Mutating a nanobody against a ribonuclease P protein

The target is the ribonuclease P protein component of an Opitutae bacterium: MKHASPSLKLANQCFPQDSRLRKSYEFLAVRKNGRSLKTNLFWLQLMKDPESDWPAKIGIIASRRFGGAVARNRAKRRMREVFRRNKSLFPAGASMVVLPRRGMLKASFSSLENHFVDAVEKLSS

The starting binder is a nanobody (VHH): QVQLQESGGGSVQAGGSLTLSCAASGYTENILIMGWFRQAPGKENEGVAAIIVSSGSITYADSVKGRFTISRDNAKDTVYLRMNSLKPEDTAIYYCASLDLDEEREGLDSYWGQGTQVTVSS

In silico complex, binder last:
């Protein structure tokens, strides 16, 4: 028997109405063929399901290397706000996983927002 | 790059308990999430429970809350699923899965175990 990835259908079948990846097991359905980009502020992976027209979703994973609980929670709050403000710019069917990096701690909100939107545009084209 | 091995499946009567385990081996330093999925006969895979390694944050599917407990051995790359108050509808193949950062490929990968059967008879 070989290792197998779950289908994106499984993640879509748990389809919540909000645009946020909420359940940790939804992150586990991320497909290997997603595209990624690393900046000083974050690591971003974007995967599109071509069969899905659901709104884009974001999940934020703050690693042990990033910082303590306060820093990790702040990073999640900032990324959720960036996502919320820019929902109309993100491709339908996209699942985005963000890993904050230390540079995010010092970044202004506008810088973070601009870097994220630019990264999504690059990975979507 | 990561291999996952499930164990602990079997047959029990309704109301019984089982504990599944999943040992991760290989390049485990960048495991971000570990968790469990299940596939019942004639149904699609569904998520059951997962734990985020860095924070210890745990999530459960609504259908198992209060009955199942996921835990992780901090000294080993092993997660457990303690299943109590089992019902016939919990009958399924249970799969362990991980989400990993591949720093060299600069991407996220998921890995899945072979699956272990849980059968709950009424």
């Amino acid at each position: 028997m070989k290792h197998a990835s779950p289908s994106l259908k499984l993640a879509n079948q748990c389809f919540p109405q909000d645009s946020r990846l909420r359940k940790s097991y939804e992150f586990l359905a991320v497909r290997k063929n997603g595209r990624s980009l690393k900046t000083n502020l974050f690591w971003l992976q974007l995967m599109k399901d071509p069969e899905s027209d659901w709104p884009a979703k974001i999940g934020i994973i703050a690693s042990r290397r990033f910082g303590g609980a306060v820093a990790r929670n702040r990073a999640k709050r900032r990324m959720r706000e960036v996502f919320r403000r820019n929902k109309s710019l993100f491709p339908a069917g996209a699942s985005m996983v963000v890993l904050p990096r230390r540079g995010m701690l010092k970044a202004s909100f506008s810088s973070l927002e601009n870097h994220f939107v630019d990264a999504v545009e690059k990975l979507s084209s | 790059q990561v291999q996952l091995q499930e164990s602990g499946g079997g047959s029990v009567q309704a109301g019984g308990s089982l504990t599944l385990s999943c040992a991760a081996s290989g390049y485990t330093e960048n495991i971000l999430i570990m968790g469990w999925f299940r596939q019942a006969p004639g149904k699609e895979n569904e998520g059951v429970a997962a734990i985020i390694v860095s924070s210890g944050s745990i999530t459960y599917a609504d259908s198992v809350k209060g009955r199942f407990t996921i835990s992780r051995d901090n000294a080993k790359d092993t997660v457990y699923l303690r299943m109590n108050s089992l019902k016939p509808e919990d009958t399924a193949i249970y799969y362990c899965a991980s989400l990993d950062l591949d720093e060299e490929r600069e991407g996220l990968d998921s890995y899945w175990g072979q699956g272990t059967q849980v059968t709950v008879s009424s």

The site is rich in basic residues, including target K23, K32, R64 and R65, but also offers nonpolar surface at Y25, F27 and L28 on a helix and W43, I61, V97 and L99 on the strands. The nanobody meets it with all three binding loops (CDRs) and part of its framework. Both chains are numbered sequentially, without an antibody numbering scheme.

All structures and binding outcomes here are computed, and none comes from an assay. Each round mutates the best design so far, called the template, and is compared with it.

In the first round, the predicted outcome of E104D+R105E is no real change in binding. In CDR3, position 104 has no steady contact either way, while 105 exchanges a glancing touch on target K32 for a salt bridge with R65. The pose shifts and other contacts are lost, including binder A97 against target L28, which may offset the new bridge. The starting design remains the template.

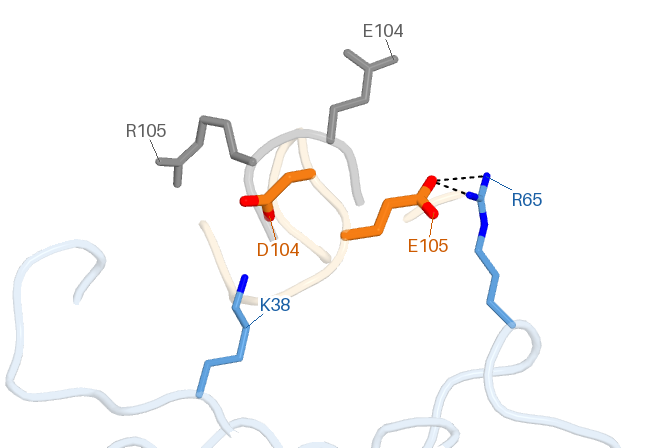
E104D+R105E near target K38 and R65, with old side chains gray, new ones orange and target residues blue. Here and below, any dashes link polar atoms that lie close in one sampled model; a bond that most other predictions lack is treated as absent in the text.

With S98F+L99W, the binder is predicted to bind more weakly. In the template, these CDR3 residues graze target L28 and pack against F27, respectively. Two aromatic rings may crowd the helix, but the variant cannot be placed reliably, so its contacts are unknown.

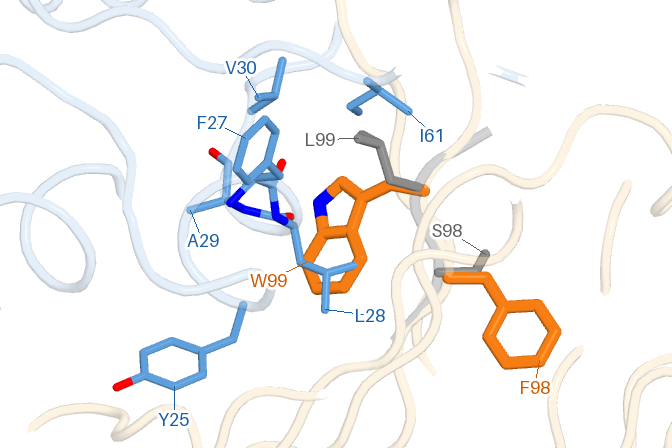
S98F+L99W with target Y25, F27 and L28.

Introducing S54R+L99F lowers the predicted affinity and leaves the binding mode uncertain. S54 in CDR2 had hydrogen-bonded to the target's A62 backbone and rested against R64, which could repel an arginine. The accompanying phenylalanine again enlarges the residue facing target F27.

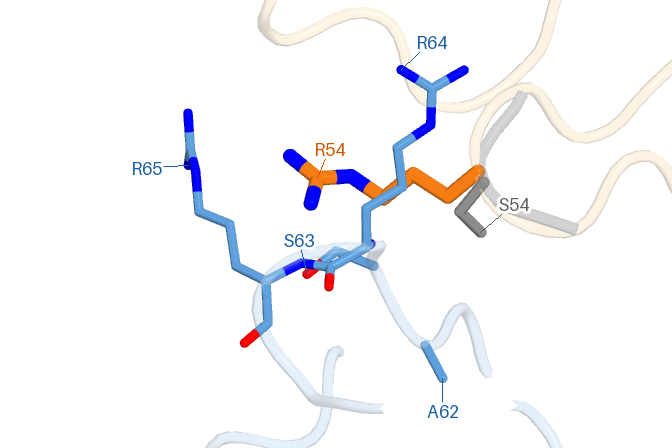
S54R beside target A62, R64 and R65.

The S55Y+A97L variant's engagement with the target is expected to fade. S55 in CDR2 had no steady partner, whereas A97 in CDR3 lay against target L28, where leucine may not fit. No dependable pose emerges to test that idea.

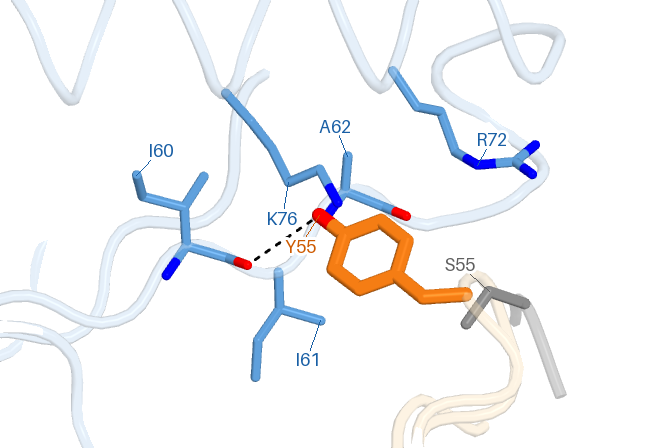
S55Y near target A62, R72 and K76.

The computed outcome of I33G+A50T is a loss of binding, with no settled pose. Glycine removes the CDR1 side chain that covered target F27, L28 and I61. Threonine adds a branch in CDR2 where alanine sat against target S24 and Y25. Either could spoil the fit.

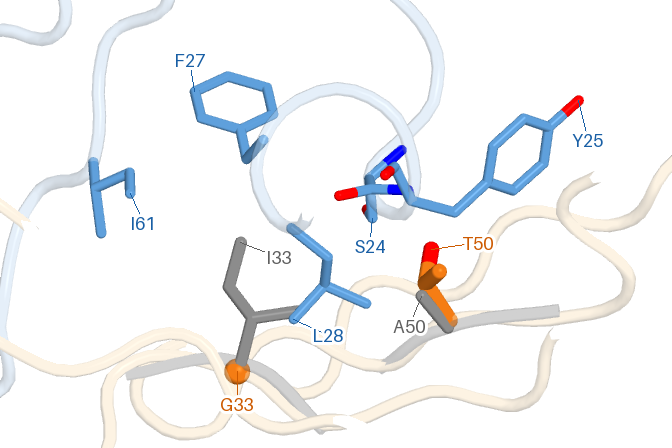
I33G+A50T with target S24, Y25, F27 and L28.

The L99Q+D109G binder is also predicted to bind more weakly, and its position is unresolved. Glutamine puts a polar group where leucine met target F27, while glycine removes the side chain lying against target K32 and may loosen CDR3.

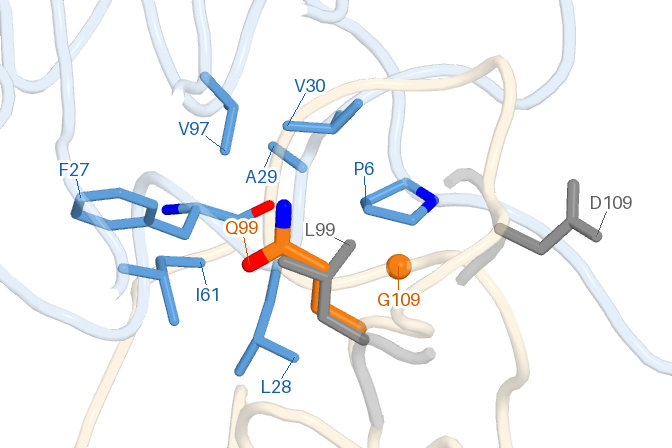
L99Q+D109G near target F27, L28 and V30.

Introducing S55D+G107F raises the predicted affinity. Position 55, previously unpartnered, forms a salt bridge with target K76. In CDR3, G107 only brushed target S36, W43 and Q45, whereas F107 packs against K32. Charge pairing and added buried surface could both contribute, and this variant becomes the template.

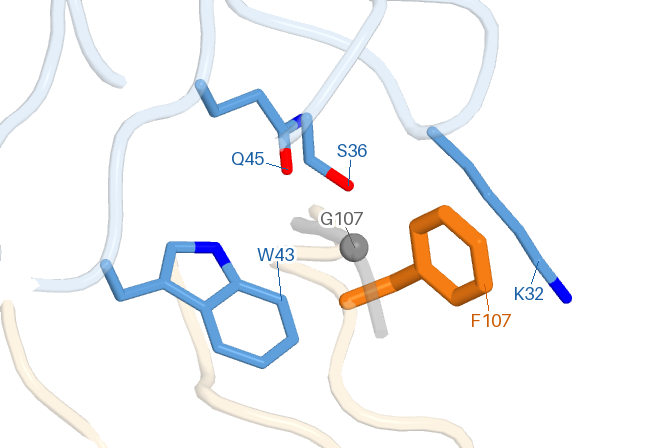
G107F with target K32, S36, W43 and Q45.

With G35Y+Y111T, predicted engagement falls sharply, and no credible pose is found. G35 in CDR1 lay just within reach of target L28, so a tyrosine may have no room. Y111 in CDR3 had no steady target contact, although it could support the loop.

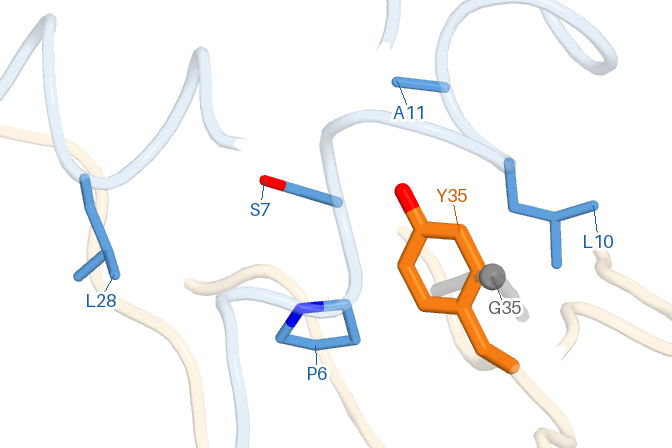
G35Y near target P6, L10 and L28.

The predicted outcome of I33K+E106F is a large loss of binding. Lysine puts a charge where I33 packed against target L28, and phenylalanine removes the acid in CDR3 that paired with target K38 and lay against W43. Both seem ill suited to those partners, though the new contacts cannot be established.

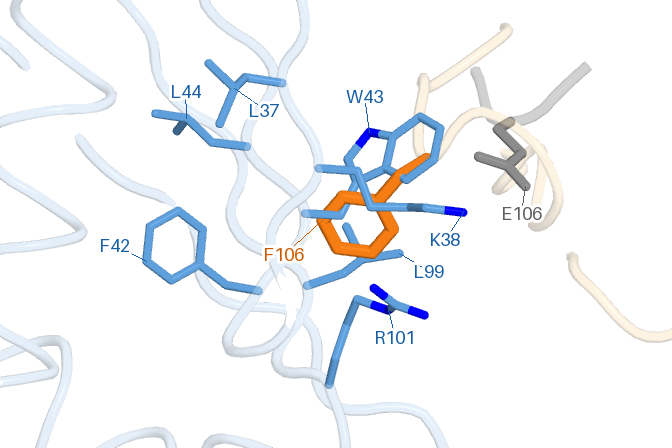
E106F with target K38, W43 and R101.

The I52T+E103P binder is predicted to bind far more strongly. Position 52 in CDR2 goes from no steady contact to grazing target S24. In CDR3, P103 replaces a salt bridge to target R65 with a backbone hydrogen bond. The pose shifts: binder L99 reaches target L28, E106 pairs with target R101, and the L108 backbone bonds to target R31, while the D55 bridge and I33's contact with target L28 disappear. Proline may favor a better-fitting loop shape, but neither mutation is tested alone. Both enter the template.

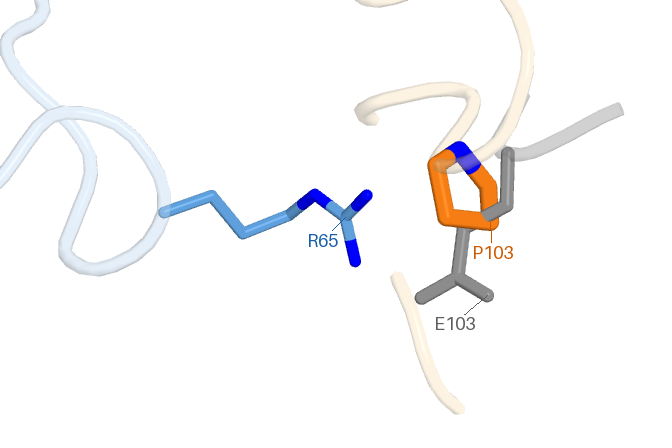
E103P beside target R65.

Introducing I33Y+T59S greatly lowers the predicted affinity, leaving no trustworthy pose. I33 now packs against target S24 and F27, where tyrosine may be too large. T59 in CDR2 hydrogen-bonds to target S24 and lies against K23; serine keeps the hydroxyl but loses a methyl that may aid packing.

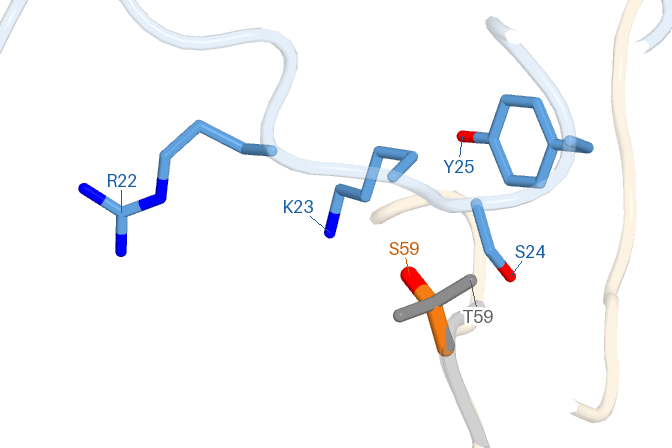
T59S with target K23, S24 and Y25.

The A50V+I51V variant's engagement is expected to fade markedly, and its placement is uncertain. I51 in CDR2 only skimmed target S24, but A50 sat directly against S24 and Y25. As with threonine earlier, a branched side chain at 50 may hold the helix away.

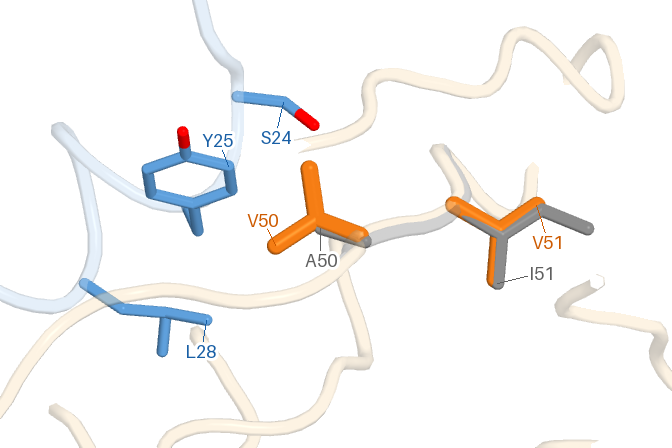
A50V+I51V near target S24, Y25 and L28.

The computed outcome of I51H+L108Q is a large loss of binding. The pose shifts, and neither new residue holds a steady contact. Position 51 loses only its light touch on target S24, but CDR3 position 108 loses packing against target I61 and L99 and its backbone bond to R31. Glutamine is plausibly too polar for that patch.

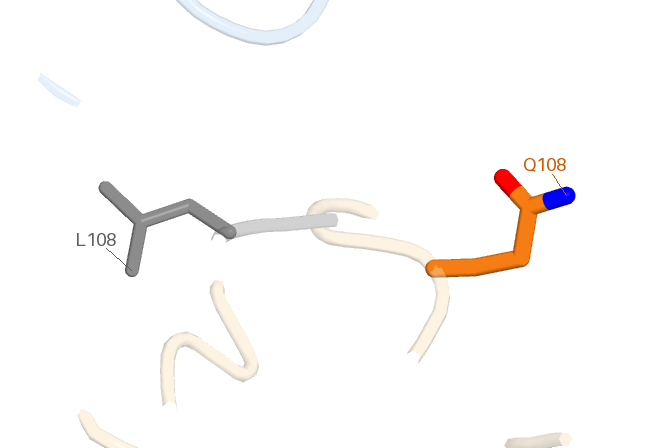
L108Q, with no target residue close enough to be drawn.

With E106K+F107Y, the binder is predicted to bind far more weakly. Reversing the charge removes the bridge to target R101, and K106 instead contacts S36 and W43. Position 107 moves from target W43 to K32, and the shifted pose separates binder L99 from target L28 and R31. An added positive charge probably suits this basic surface poorly.

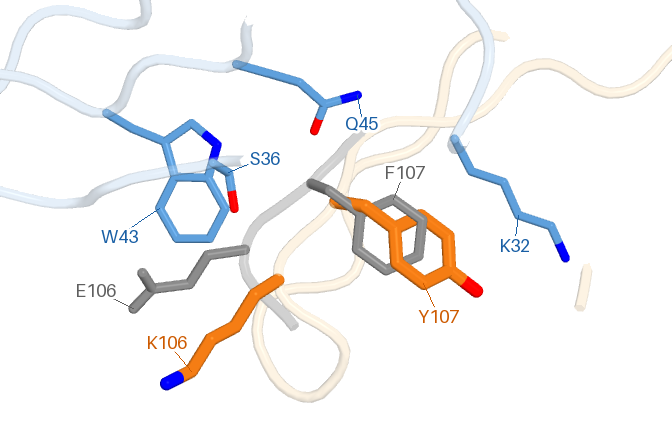
E106K+F107Y with target K32, S36, W43 and Q45.

Introducing A50G+R105Q raises the predicted affinity. G50 trades packing on target S24 and Y25 for a backbone hydrogen bond to S24. R105 scarcely reached target K38, whereas Q105 packs against S63 and R65 and bonds to the R65 backbone. Binder P103 loses its bond to R65, but E104 gains one and E106 adds a salt bridge there. A closer approach and less charge repulsion may both help, and the pair is carried forward.

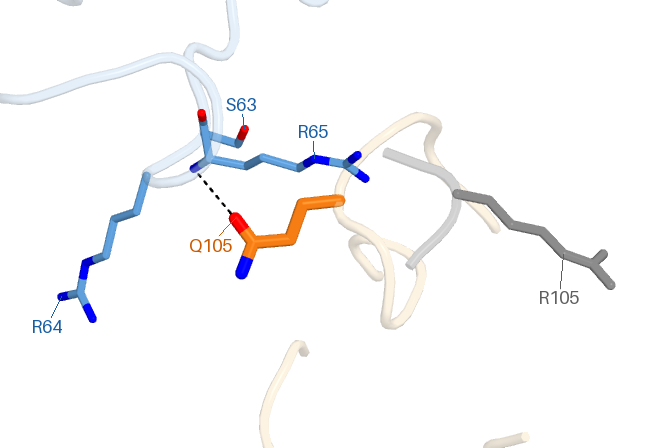
R105Q with target S63, R64 and R65.

The E106D+L108W variant's engagement is predicted to weaken. Tryptophan gives up target I61 but spreads across R31, W43, Q45, V97 and L99. The shorter aspartate keeps target R101 and loses R65, as does the binder's E104 backbone. Broader packing apparently fails to compensate, and the template stands.

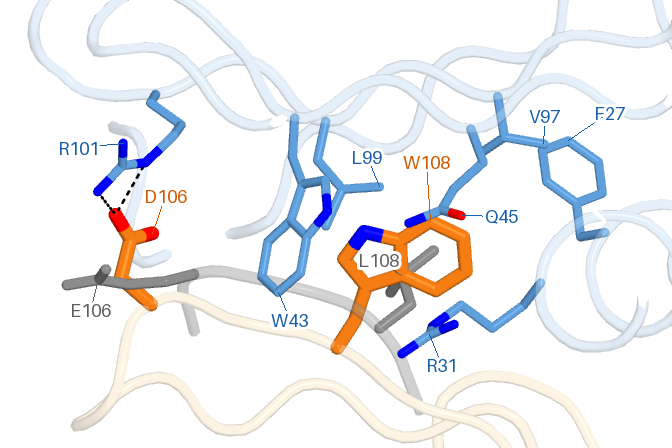
E106D+L108W with target R31, W43, L99 and R101.

The predicted outcome of I33R+L101Y is a large loss of binding, without a reliable pose. Arginine brings bulk and charge to where I33 met target S24 and F27, while tyrosine enlarges a CDR3 residue already resting against target S63. Either may disrupt the interface.

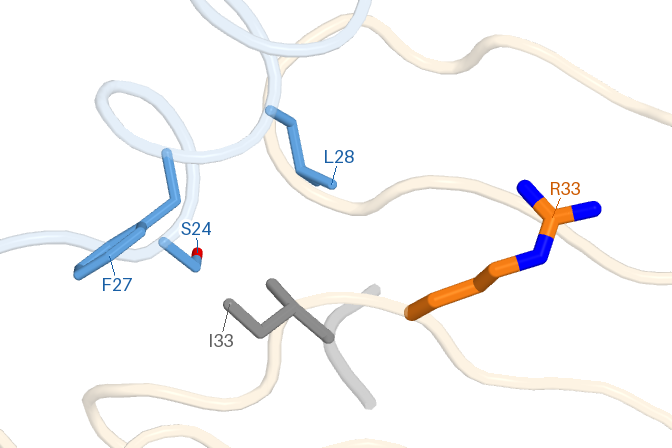
I33R near target S24, F27 and L28.

The best design overall carries A50G+I52T+S55D+E103P+R105Q+G107F. It has a confidently modelled interface and is predicted to bind far better than the start.

Its sequence is: QVQLQESGGGSVQAGGSLTLSCAASGYTENILIMGWFRQAPGKENEGVAGITVSDGSITYADSVKGRFTISRDNAKDTVYLRMNSLKPEDTAIYYCASLDLDPEQEFLDSYWGQGTQVTVSS

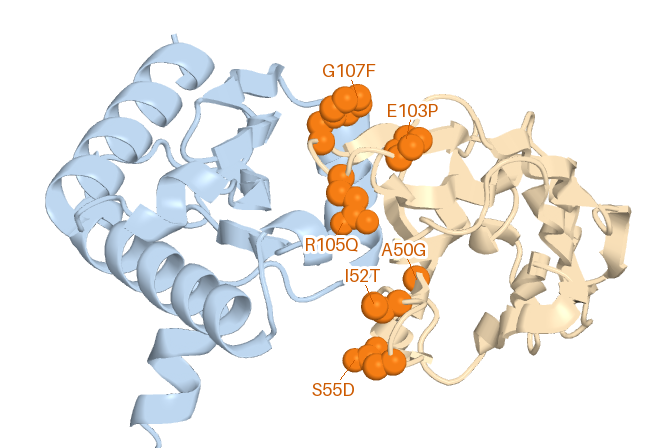
The final complex, with the target pale blue, the binder pale orange and side chains that differ from the start as orange spheres.

Because every mutation comes paired with another, the preferences at single positions remain inferences. At the target's S24 to L28 helix, the predictions favor close, largely nonpolar packing from binder I33, F37, A97 and L99, with a very small residue at 50. Binder T59 supplies hydrogen bonds to target S24, and D62 pairs with target K23. Every variant that replaces binder I33 or L99, or enlarges position 35, 50 or 97, is predicted to do worse.

In CDR3, the predictions favor proline at 103, together with threonine at 52 in CDR2, followed by neutral, polar Q105 and a glutamate at 106 long enough to reach both target R65 and R101. Hydrophobic F107 and L108 cover target W43, with L108 also reaching I61. The changes to avoid appear to be added positive charge, bulk against the helix and polar replacements on the nonpolar patches. An extra salt bridge or broader packing does not ensure a predicted gain when other contacts are given up.